Scientist: Here is the starting design, a minibinder against a ribbon-helix-helix domain-containing protein from Ignisphaera.

Target: MTKKRFGISVEQRLYSKLDEVTKKLGVDRSTVVEEALRNYLNDLSHLAENHTCCGLIVVENPDAVEMERILAVHKDVIMSYSHHHIGGRCICTIMVWGSAETLASFYSKVSKIRGLNKRFIPLHSD

Binder: GLESFLLRLFYEIYRLFKSKKFSLEKLREILERLSENLDTKFRPIVKIKSEDNNRAVYELEFEDENGNYSHFRIWPFRFRKKR

Here is the predicted structure of the unmutated complex.
Amino acid sequence: MTKKRFGISVEQRLYSKLDEVTKKLGVDRSTVVEEALRNYLNDLSHLAENHTCCGLIVVENPDAVEMERILAVHKDVIMSYSHHHIGGRCICTIMVWGSAETLASFYSKVSKIRGLNKRFIPLHSD
Amino acid sequence: GLESFLLRLFYEIYRLFKSKKFSLEKLREILERLSENLDTKFRPIVKIKSEDNNRAVYELEFEDENGNYSHFRIWPFRFRKKR
């Protein structure tokens, strides 16, 4: 099986967490990163399917002006928007419904907004 | 706590959209049922705000005893008009 190499730049806090995990579990960094990518991309694969999807997009501390702009432009896919202030941190959620293609385009635009810990969580019935 | 309440609320909102039974009465019933399991006494404020896009929006606000705060905007009807 052929492996491909690539490099990434990550925030210091994220790197420290990765280092801690690799030491505790006795695994190398590439193993942890590959599994994290696999899980993240599996969640996103629902966006590649040609059918109607529902999901929850989570962003921590997003830029508020940019977020409001995105919400105003993409009203047709947004079912709800919420923000939560917990311990001085803001966690924003967007519940979306639409075709997989439309949601993939929308999530791509959300992923470009300044913010942390962005995640798409598919909501499937049963 | 507040996090568990929010997760259950997200799920109930999703169920209402899926069932097409979204109404202010159903939303309030859900909030009352979910709030019974909290030590905090929330009084959610539900508002209808938007008339310029022919799309209603419900707003909810929650605050717990620790000052944690949540604000929702919910668009209960999908925008389907041809205008």
């Amino acid at each position: 099986m052929t492996k491909k190499r690539f490099g990434i730049s990550v925030e210091q806090r994220l790197y420290s967490k990765l280092d801690e995990v690799t030491k505790k579990l006795g695994v190398d960094r590439s193993t942890v990163v590959e599994e994290a990518l696999r899980n993240y991309l599996n969640d996103l694969s629902h966006l590649a399917e040609n059918h109607t999807c529902c999901g929850l997009i989570v962003v921590e501390n997003p830029d508020a002006v940019e977020m409001e702009r995105i919400l105003a432009v993409h009203k047709d896919v947004i079912m709800s928007y919420s923000h939560h202030h917990i311990g001085g941190r803001c966690i924003c959620t967007i519940m979306v419904w639409g075709s997989a293609e439309t949601l993939a385009s929308f999530y791509s635009k959300v992923s470009k907004i300044r913010g942390l810990n962005k995640r798409f969580i598919p909501l499937h019935s049963d | 706590g507040l996090e568990s309440f929010l997760l259950r609320l997200f799920y109930e909102i999703y169920r209402l959209f899926k069932s097409k039974k979204f109404s202010l009465e159903k939303l309030r019933e859900i909030l009352e049922r979910l709030s019974e399991n909290l030590d905090t006494k929330f009084r959610p404020i539900v508002k209808i705000k938007s008339e310029d896009n022919n799309r209603a929006v419900y707003e909810l606000e929650f605050e717990d005893e620790n000052g944690n705060y949540s604000h929702f905007r919910i668009w209960p009807f999908r925008f389907r008009k041809k205008r």

How does it sit?

Colleague: The structures and the changes in binding are all computed by a model, not measured. The binder's third strand pairs with a target strand, backbone to backbone, at target Met79, Tyr81, His83 and His85. Its first helix lies across the target's sheet around Met95, while binder Arg73 forms a salt bridge with target Glu68.

Scientist: What happens with Gly67→Leu and Tyr69→Leu, in the binder's third strand?

Colleague: Predicted binding is greatly reduced. Tyr69 paired with and rested against target His85, which Gly67 only grazed. The variant has no reliable pose, so the contacts cannot say which swap matters.

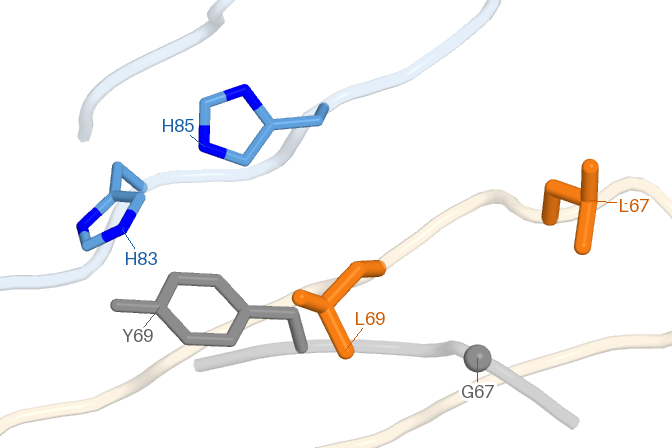
Tyr69→Leu and Gly67→Leu near target His83 and His85, with old side chains gray, new ones orange and target residues blue. These views use one predicted model apiece and draw its polar contacts as dashes; the text goes by what most predictions agree on, which may be fewer bonds.

Scientist: And Ile13→Met and Phe17→Tyr in the first helix, with Arg78→Lys in a loop?

Colleague: Predicted binding is essentially unchanged. Met13 still meets target Met95. Tyr17 trades packing on target Met95 and Trp97 for a hydrogen bond to the Met79 backbone, and Lys78 loses arginine's hold on Trp97. The starting design remains the running best.

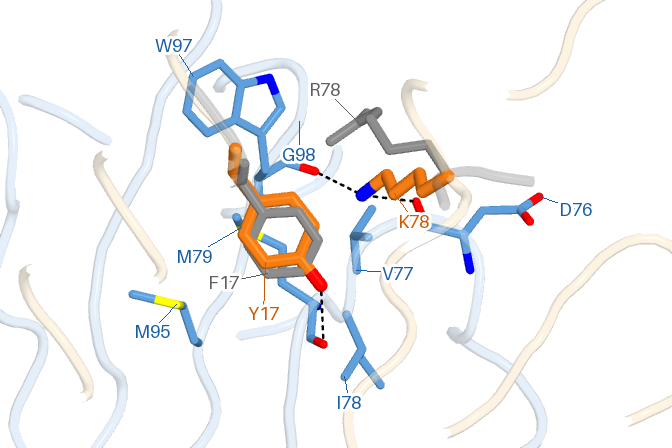
Phe17→Tyr and Arg78→Lys near target Asp76, Met79, Met95 and Trp97.

Scientist: What about Leu6→Ala, Phe17→Trp and Asn53→His?

Colleague: That variant is predicted to bind worse. In the first helix, Ala6 scarcely reaches target His84, which leucine covered, and Trp17 keeps target Met79 and Trp97 but leaves Met95. Loop residue 53 loses a faint contact with target Lys75. Thinner hydrophobic packing may be the cost.

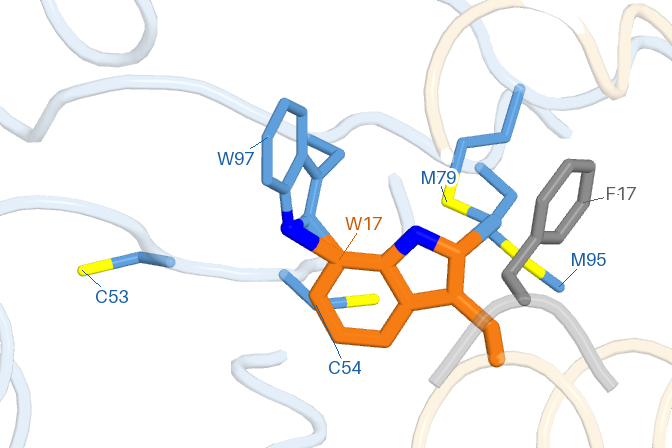
Phe17→Trp near target Met79, Met95 and Trp97.

Scientist: How do Arg73→Met and Trp75→Met fare, on the pairing strand?

Colleague: They reduce predicted binding. Both keep their backbone bonds, but uncharged Met73 cannot form the salt bridge to target Glu68, and Met75 retains target Ile78 while losing the broad ring's contact with Ser80 and Tyr81. Strand pairing alone seems insufficient.

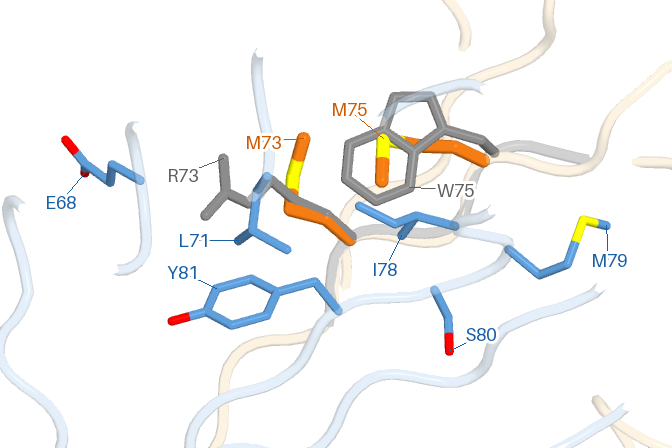
Trp75→Met and Arg73→Met near target Glu68, Ile78, Ser80 and Tyr81.

Scientist: Suppose Leu6→Asn, Arg73→Tyr and Arg78→Glu come together?

Colleague: The variant is predicted to bind much worse. Asn6 adds a hydrogen bond to target His84, and Tyr73 still lies against target Tyr81. However, the Glu68 salt bridge is gone and Glu78 lets go of target Trp97, losses that plausibly outweigh the new bond.

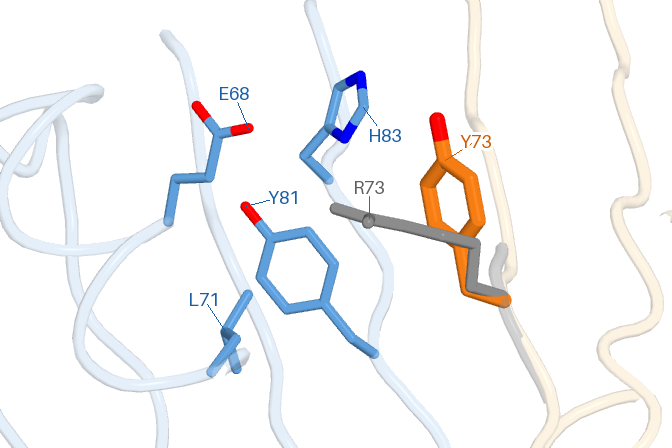
Arg73→Tyr near target Glu68 and Tyr81.

Scientist: What do Phe10→Leu, Glu51→Asp and Tyr69→Thr do?

Colleague: Predicted binding is improved, and all three carry forward as the running best. In the first helix, Leu10 keeps target Met95 but gives up Leu56 and Thr93. Thr69 keeps only the backbone bond to target His85, and first-strand residue 51 has no lasting contact either way. Binder Arg78 shifts toward target Lys75. Threonine suits strands, which may help, but the contacts don't readily explain the gain.

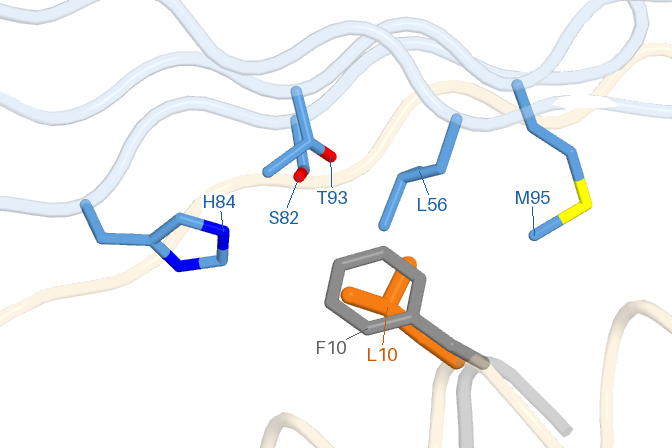
Phe10→Leu near target Leu56, Thr93 and Met95.

Scientist: From there, what about Asn68→Asp, Phe79→Ile and Arg80→Phe?

Colleague: These leave predicted binding about the same. On the pairing strand, Asp68 repeats asparagine's contacts with target Ile86 and Gly87. In the loop, Ile79 settles against target Met79 and Trp97, where phenylalanine only brushed Trp97, while residue 80 stays free. The added packing brings no net gain, and nothing is kept.

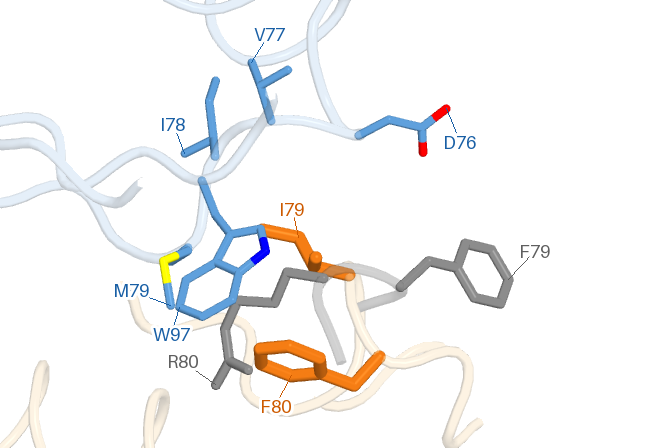
Phe79→Ile and Arg80→Phe near target Met79 and Trp97.

Scientist: And Ile13→Lys, Phe17→Tyr and Phe72→Met?

Colleague: Predicted binding is sharply reduced, and no dependable pose emerges. Ile13 sat on target Met95, Phe17 on target Met79, and Phe72, in the pairing strand, on target Ser82 and His84. Tyr17 was tolerated earlier, so I suspect the charge placed in a greasy patch, the missing ring at 72, or both.

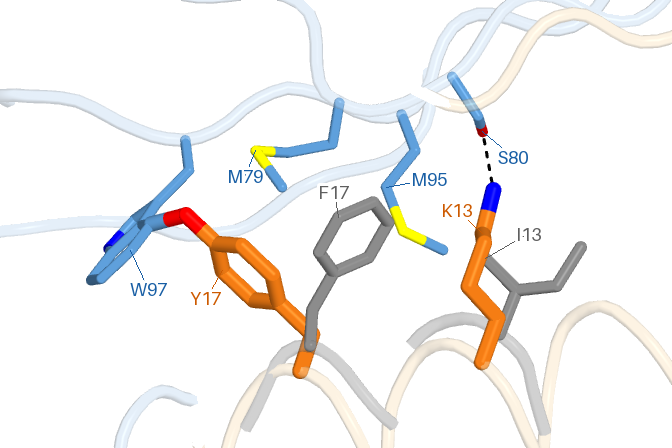
Phe17→Tyr and Ile13→Lys near target Met79 and Met95.

Scientist: How about Arg73→Glu, Trp75→Phe and Arg78→Lys?

Colleague: This combination is predicted to bind worse. Phe75 preserves tryptophan's contacts, and Lys78 keeps arginine's bonds to the backbone of target Lys75 and Ile78. Glu73 gains a hydrogen bond to target Tyr81, but an acid now replaces the partner of target Glu68, which looks the likeliest cause.

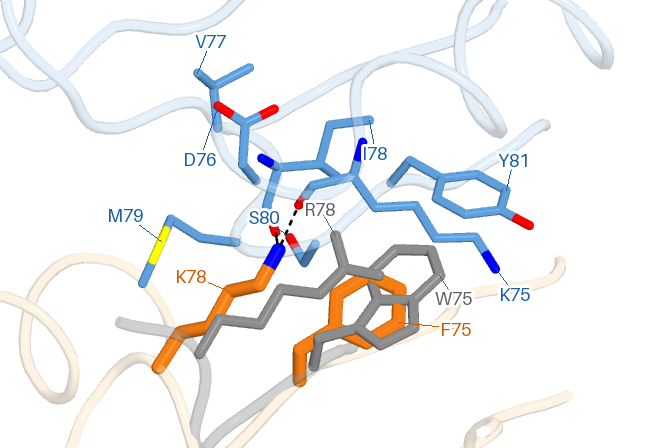
Trp75→Phe and Arg78→Lys near target Lys75, Ile78, Met79 and Tyr81.

Scientist: What follows from Ile13→Leu with Asn68→Asp?

Colleague: Predicted binding is reduced. Asp68 again holds target Ile86 and Gly87, but Leu13 hardly reaches target Met95, and binder Ile74 slips off target Ser80. Since Asp68 appeared in a neutral variant, leucine's different branching is the more probable reason.

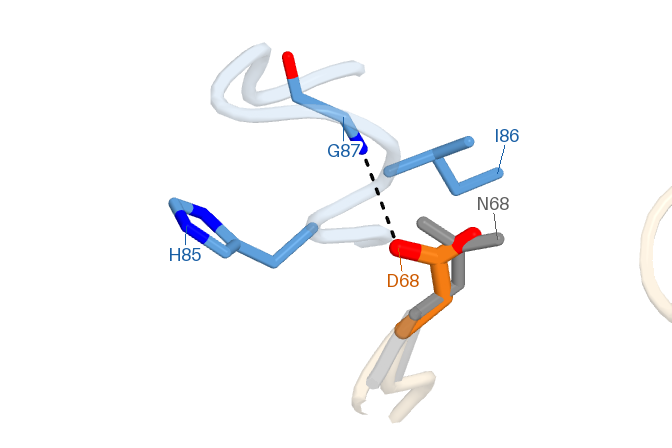
Asn68→Asp near target Ile86 and Gly87.

Scientist: And Leu6→Ala, Phe72→Ala and Arg83→Phe?

Colleague: The design is predicted to bind far worse, and its pose shifts. Ala6 still touches target His84, but Ala72 keeps only target Ser82. Phe83, at the binder's tail, finds target Trp97, while Ile13 leaves target Met95. Shrinking both side chains beside His84 probably removes support for the original fit.

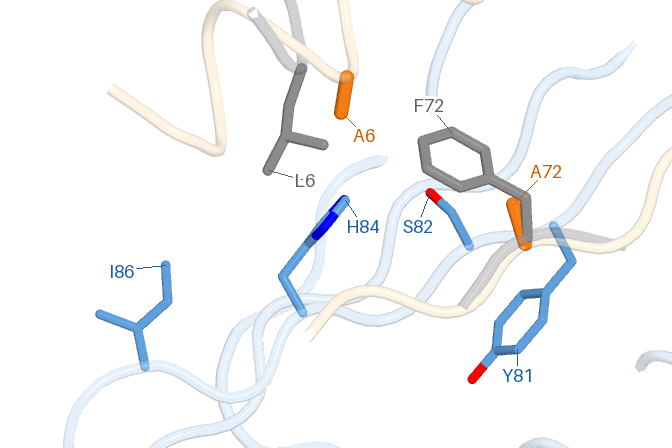
Phe72→Ala and Leu6→Ala near target Ser82 and His84.

Scientist: What about Leu6→Ile and Tyr11→Met, in the first helix?

Colleague: Predicted binding is roughly unchanged, so the running best stands. Ile6 covers target His84 as leucine did, suggesting that similar hydrophobic bulk is enough. Met11 just brushes target Leu123, where tyrosine had no stable contact.

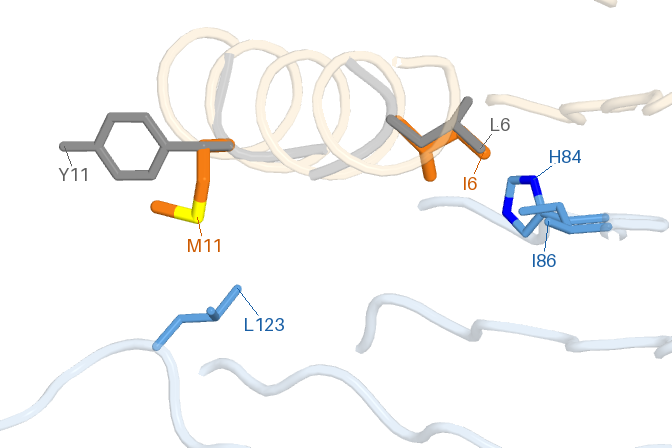
Leu6→Ile and Tyr11→Met near target His84 and Leu123.

Scientist: How do Asn37→Glu and Arg78→Tyr fare?

Colleague: The variant is predicted to bind better and becomes the running best, with both swaps kept. Arg78 bonded to the backbone of target Lys75 and Ile78. Tyr78 instead bonds to that of Asp76 and Trp97, and spreads its ring along target Asp76 through Met79 and against Trp97. Residue 37, in the second helix, stays off the interface, so tyrosine is the likelier contributor, though it is not tested alone.

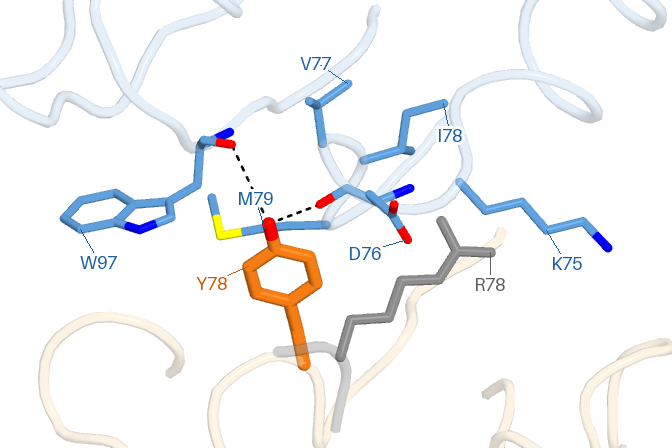
Arg78→Tyr near target Asp76, Val77, Ile78, Met79 and Trp97.

Scientist: Then what do Tyr78→Met and Lys82→Ile do?

Colleague: They reduce predicted binding. Met78 keeps much of the packing but loses target Trp97 and both hydrogen bonds. Ile82, in the binder's tail, newly reaches target Met79 and Trp97, apparently without compensating. This site seems to favor a side chain that can also hydrogen-bond.

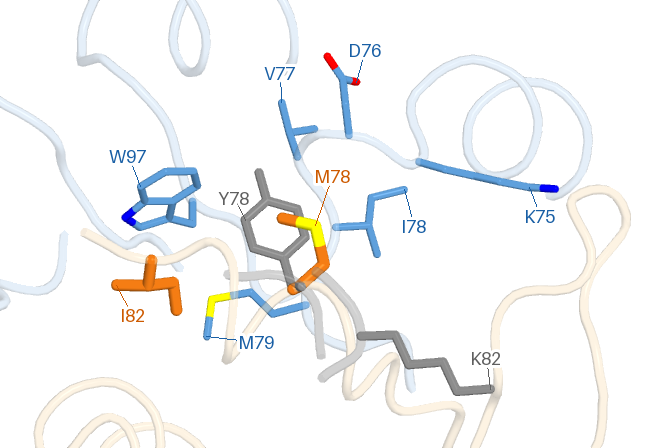
Tyr78→Met and Lys82→Ile near target Asp76, Met79 and Trp97, with the old binder laid onto the new pose.

Scientist: And Phe72→Thr with Trp75→Phe?

Colleague: Predicted binding is heavily reduced. Thr72 hydrogen-bonds to target Ser82 but abandons His84, and Phe75 keeps target Ile78 but loses Ser80. Binder Ile13 and Phe17 both come off target Met95, so these large strand residues may also help seat the helix.

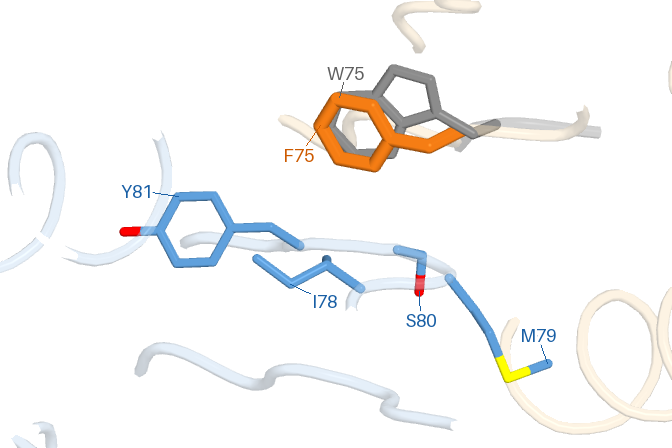
Trp75→Phe near target Ile78, Met79 and Ser80.

Scientist: What about Phe17→Leu and Ile74→Val?

Colleague: That pair is predicted to bind much worse. Leu17 touches target Met79 but not Met95, which binder Ile13 also loses. On the pairing strand, Val74 still meets target Ser80. Both swaps remove bulk, perhaps loosening the packing between helix and sheet.

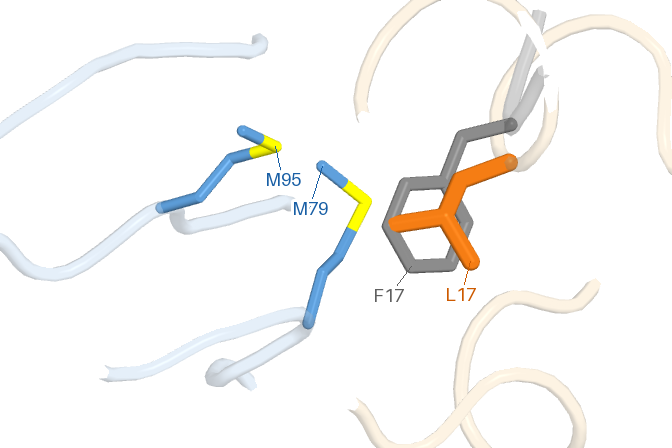
Phe17→Leu near target Met79 and Met95.

Scientist: And Leu38→Asp, Glu61→Tyr and Arg73→Glu?

Colleague: Predicted binding is greatly reduced. Glu73 keeps its backbone bond to target Tyr81 but loses the packing there and the salt bridge to Glu68. Residues 38 and 61, in the second helix and second strand, have no firm target contact before or after, though exchanging leucine for a charge could unsettle the binder's own fold.

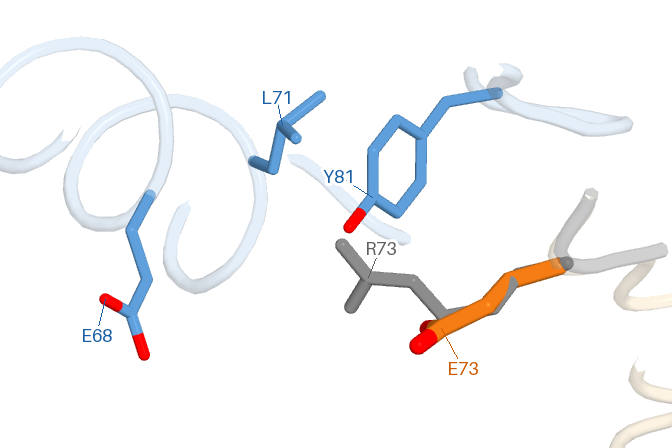
Arg73→Glu near target Glu68 and Tyr81.

Scientist: What comes of Tyr14→His, Phe17→Trp and Tyr78→Asn?

Colleague: Predicted binding is about unchanged. In the first helix, His14 keeps tyrosine's contacts with target Cys54, Met95 and Leu123, and Trp17 leaves Met95 but gains target Thr52, Cys54 and Trp97. Asn78 packs less than tyrosine, yet bonds to the backbone of target Lys75 and Ile78. Binder Arg55 gains a salt bridge to target Asp76. Gains and losses may cancel, and the running best holds.

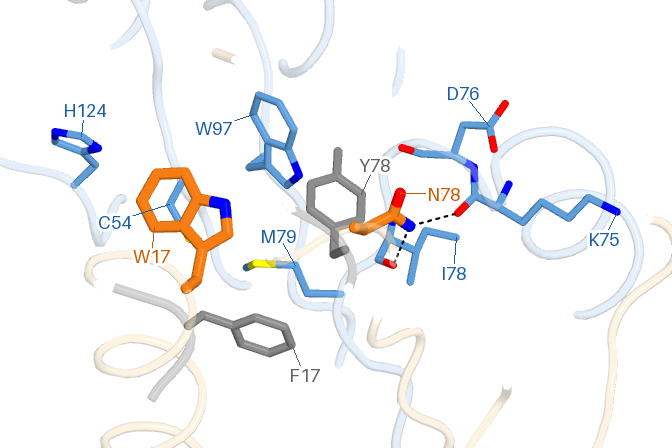
Tyr78→Asn and Phe17→Trp near target Cys54, Lys75, Ile78 and Trp97.

Scientist: Which design is best overall?

Colleague: The one carrying Phe10→Leu, Asn37→Glu, Glu51→Asp, Tyr69→Thr and Arg78→Tyr. It is predicted to bind far better than the start, with a confidently modelled interface.

Its sequence: GLESFLLRLLYEIYRLFKSKKFSLEKLREILERLSEELDTKFRPIVKIKSDDNNRAVYELEFEDENGNTSHFRIWPFYFRKKR

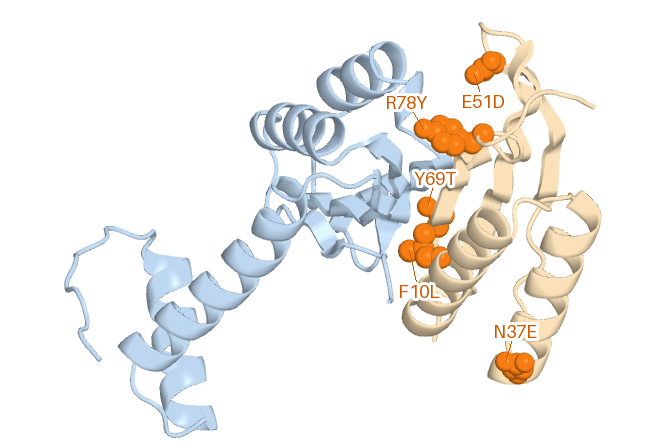
The final complex, with the target pale blue, the binder pale orange and side chains that differ from the start as orange spheres.

Scientist: So what does this target want from a binder?

Colleague: The predictions favor a strand paired along target Met79 to His85, with side chains that reinforce it: arginine at binder position 73 for target Glu68, phenylalanine at 72 over target Ser82 and His84, and probably tryptophan at 75 against target Ile78. On the helix, they favor leucine or isoleucine at 6 beside target His84, isoleucine or methionine at 13 on target Met95, and rings at 14 and 17. At 78, tyrosine offers both packing and hydrogen bonds between target Asp76 and Trp97, while 10 and 69 can do without large rings.

Most swaps come in groups, so individual assignments remain inferences. Still, the predictions argue against losing the positive charge at 73, shrinking 6, 17 or 72, or placing a charge beside target Met95.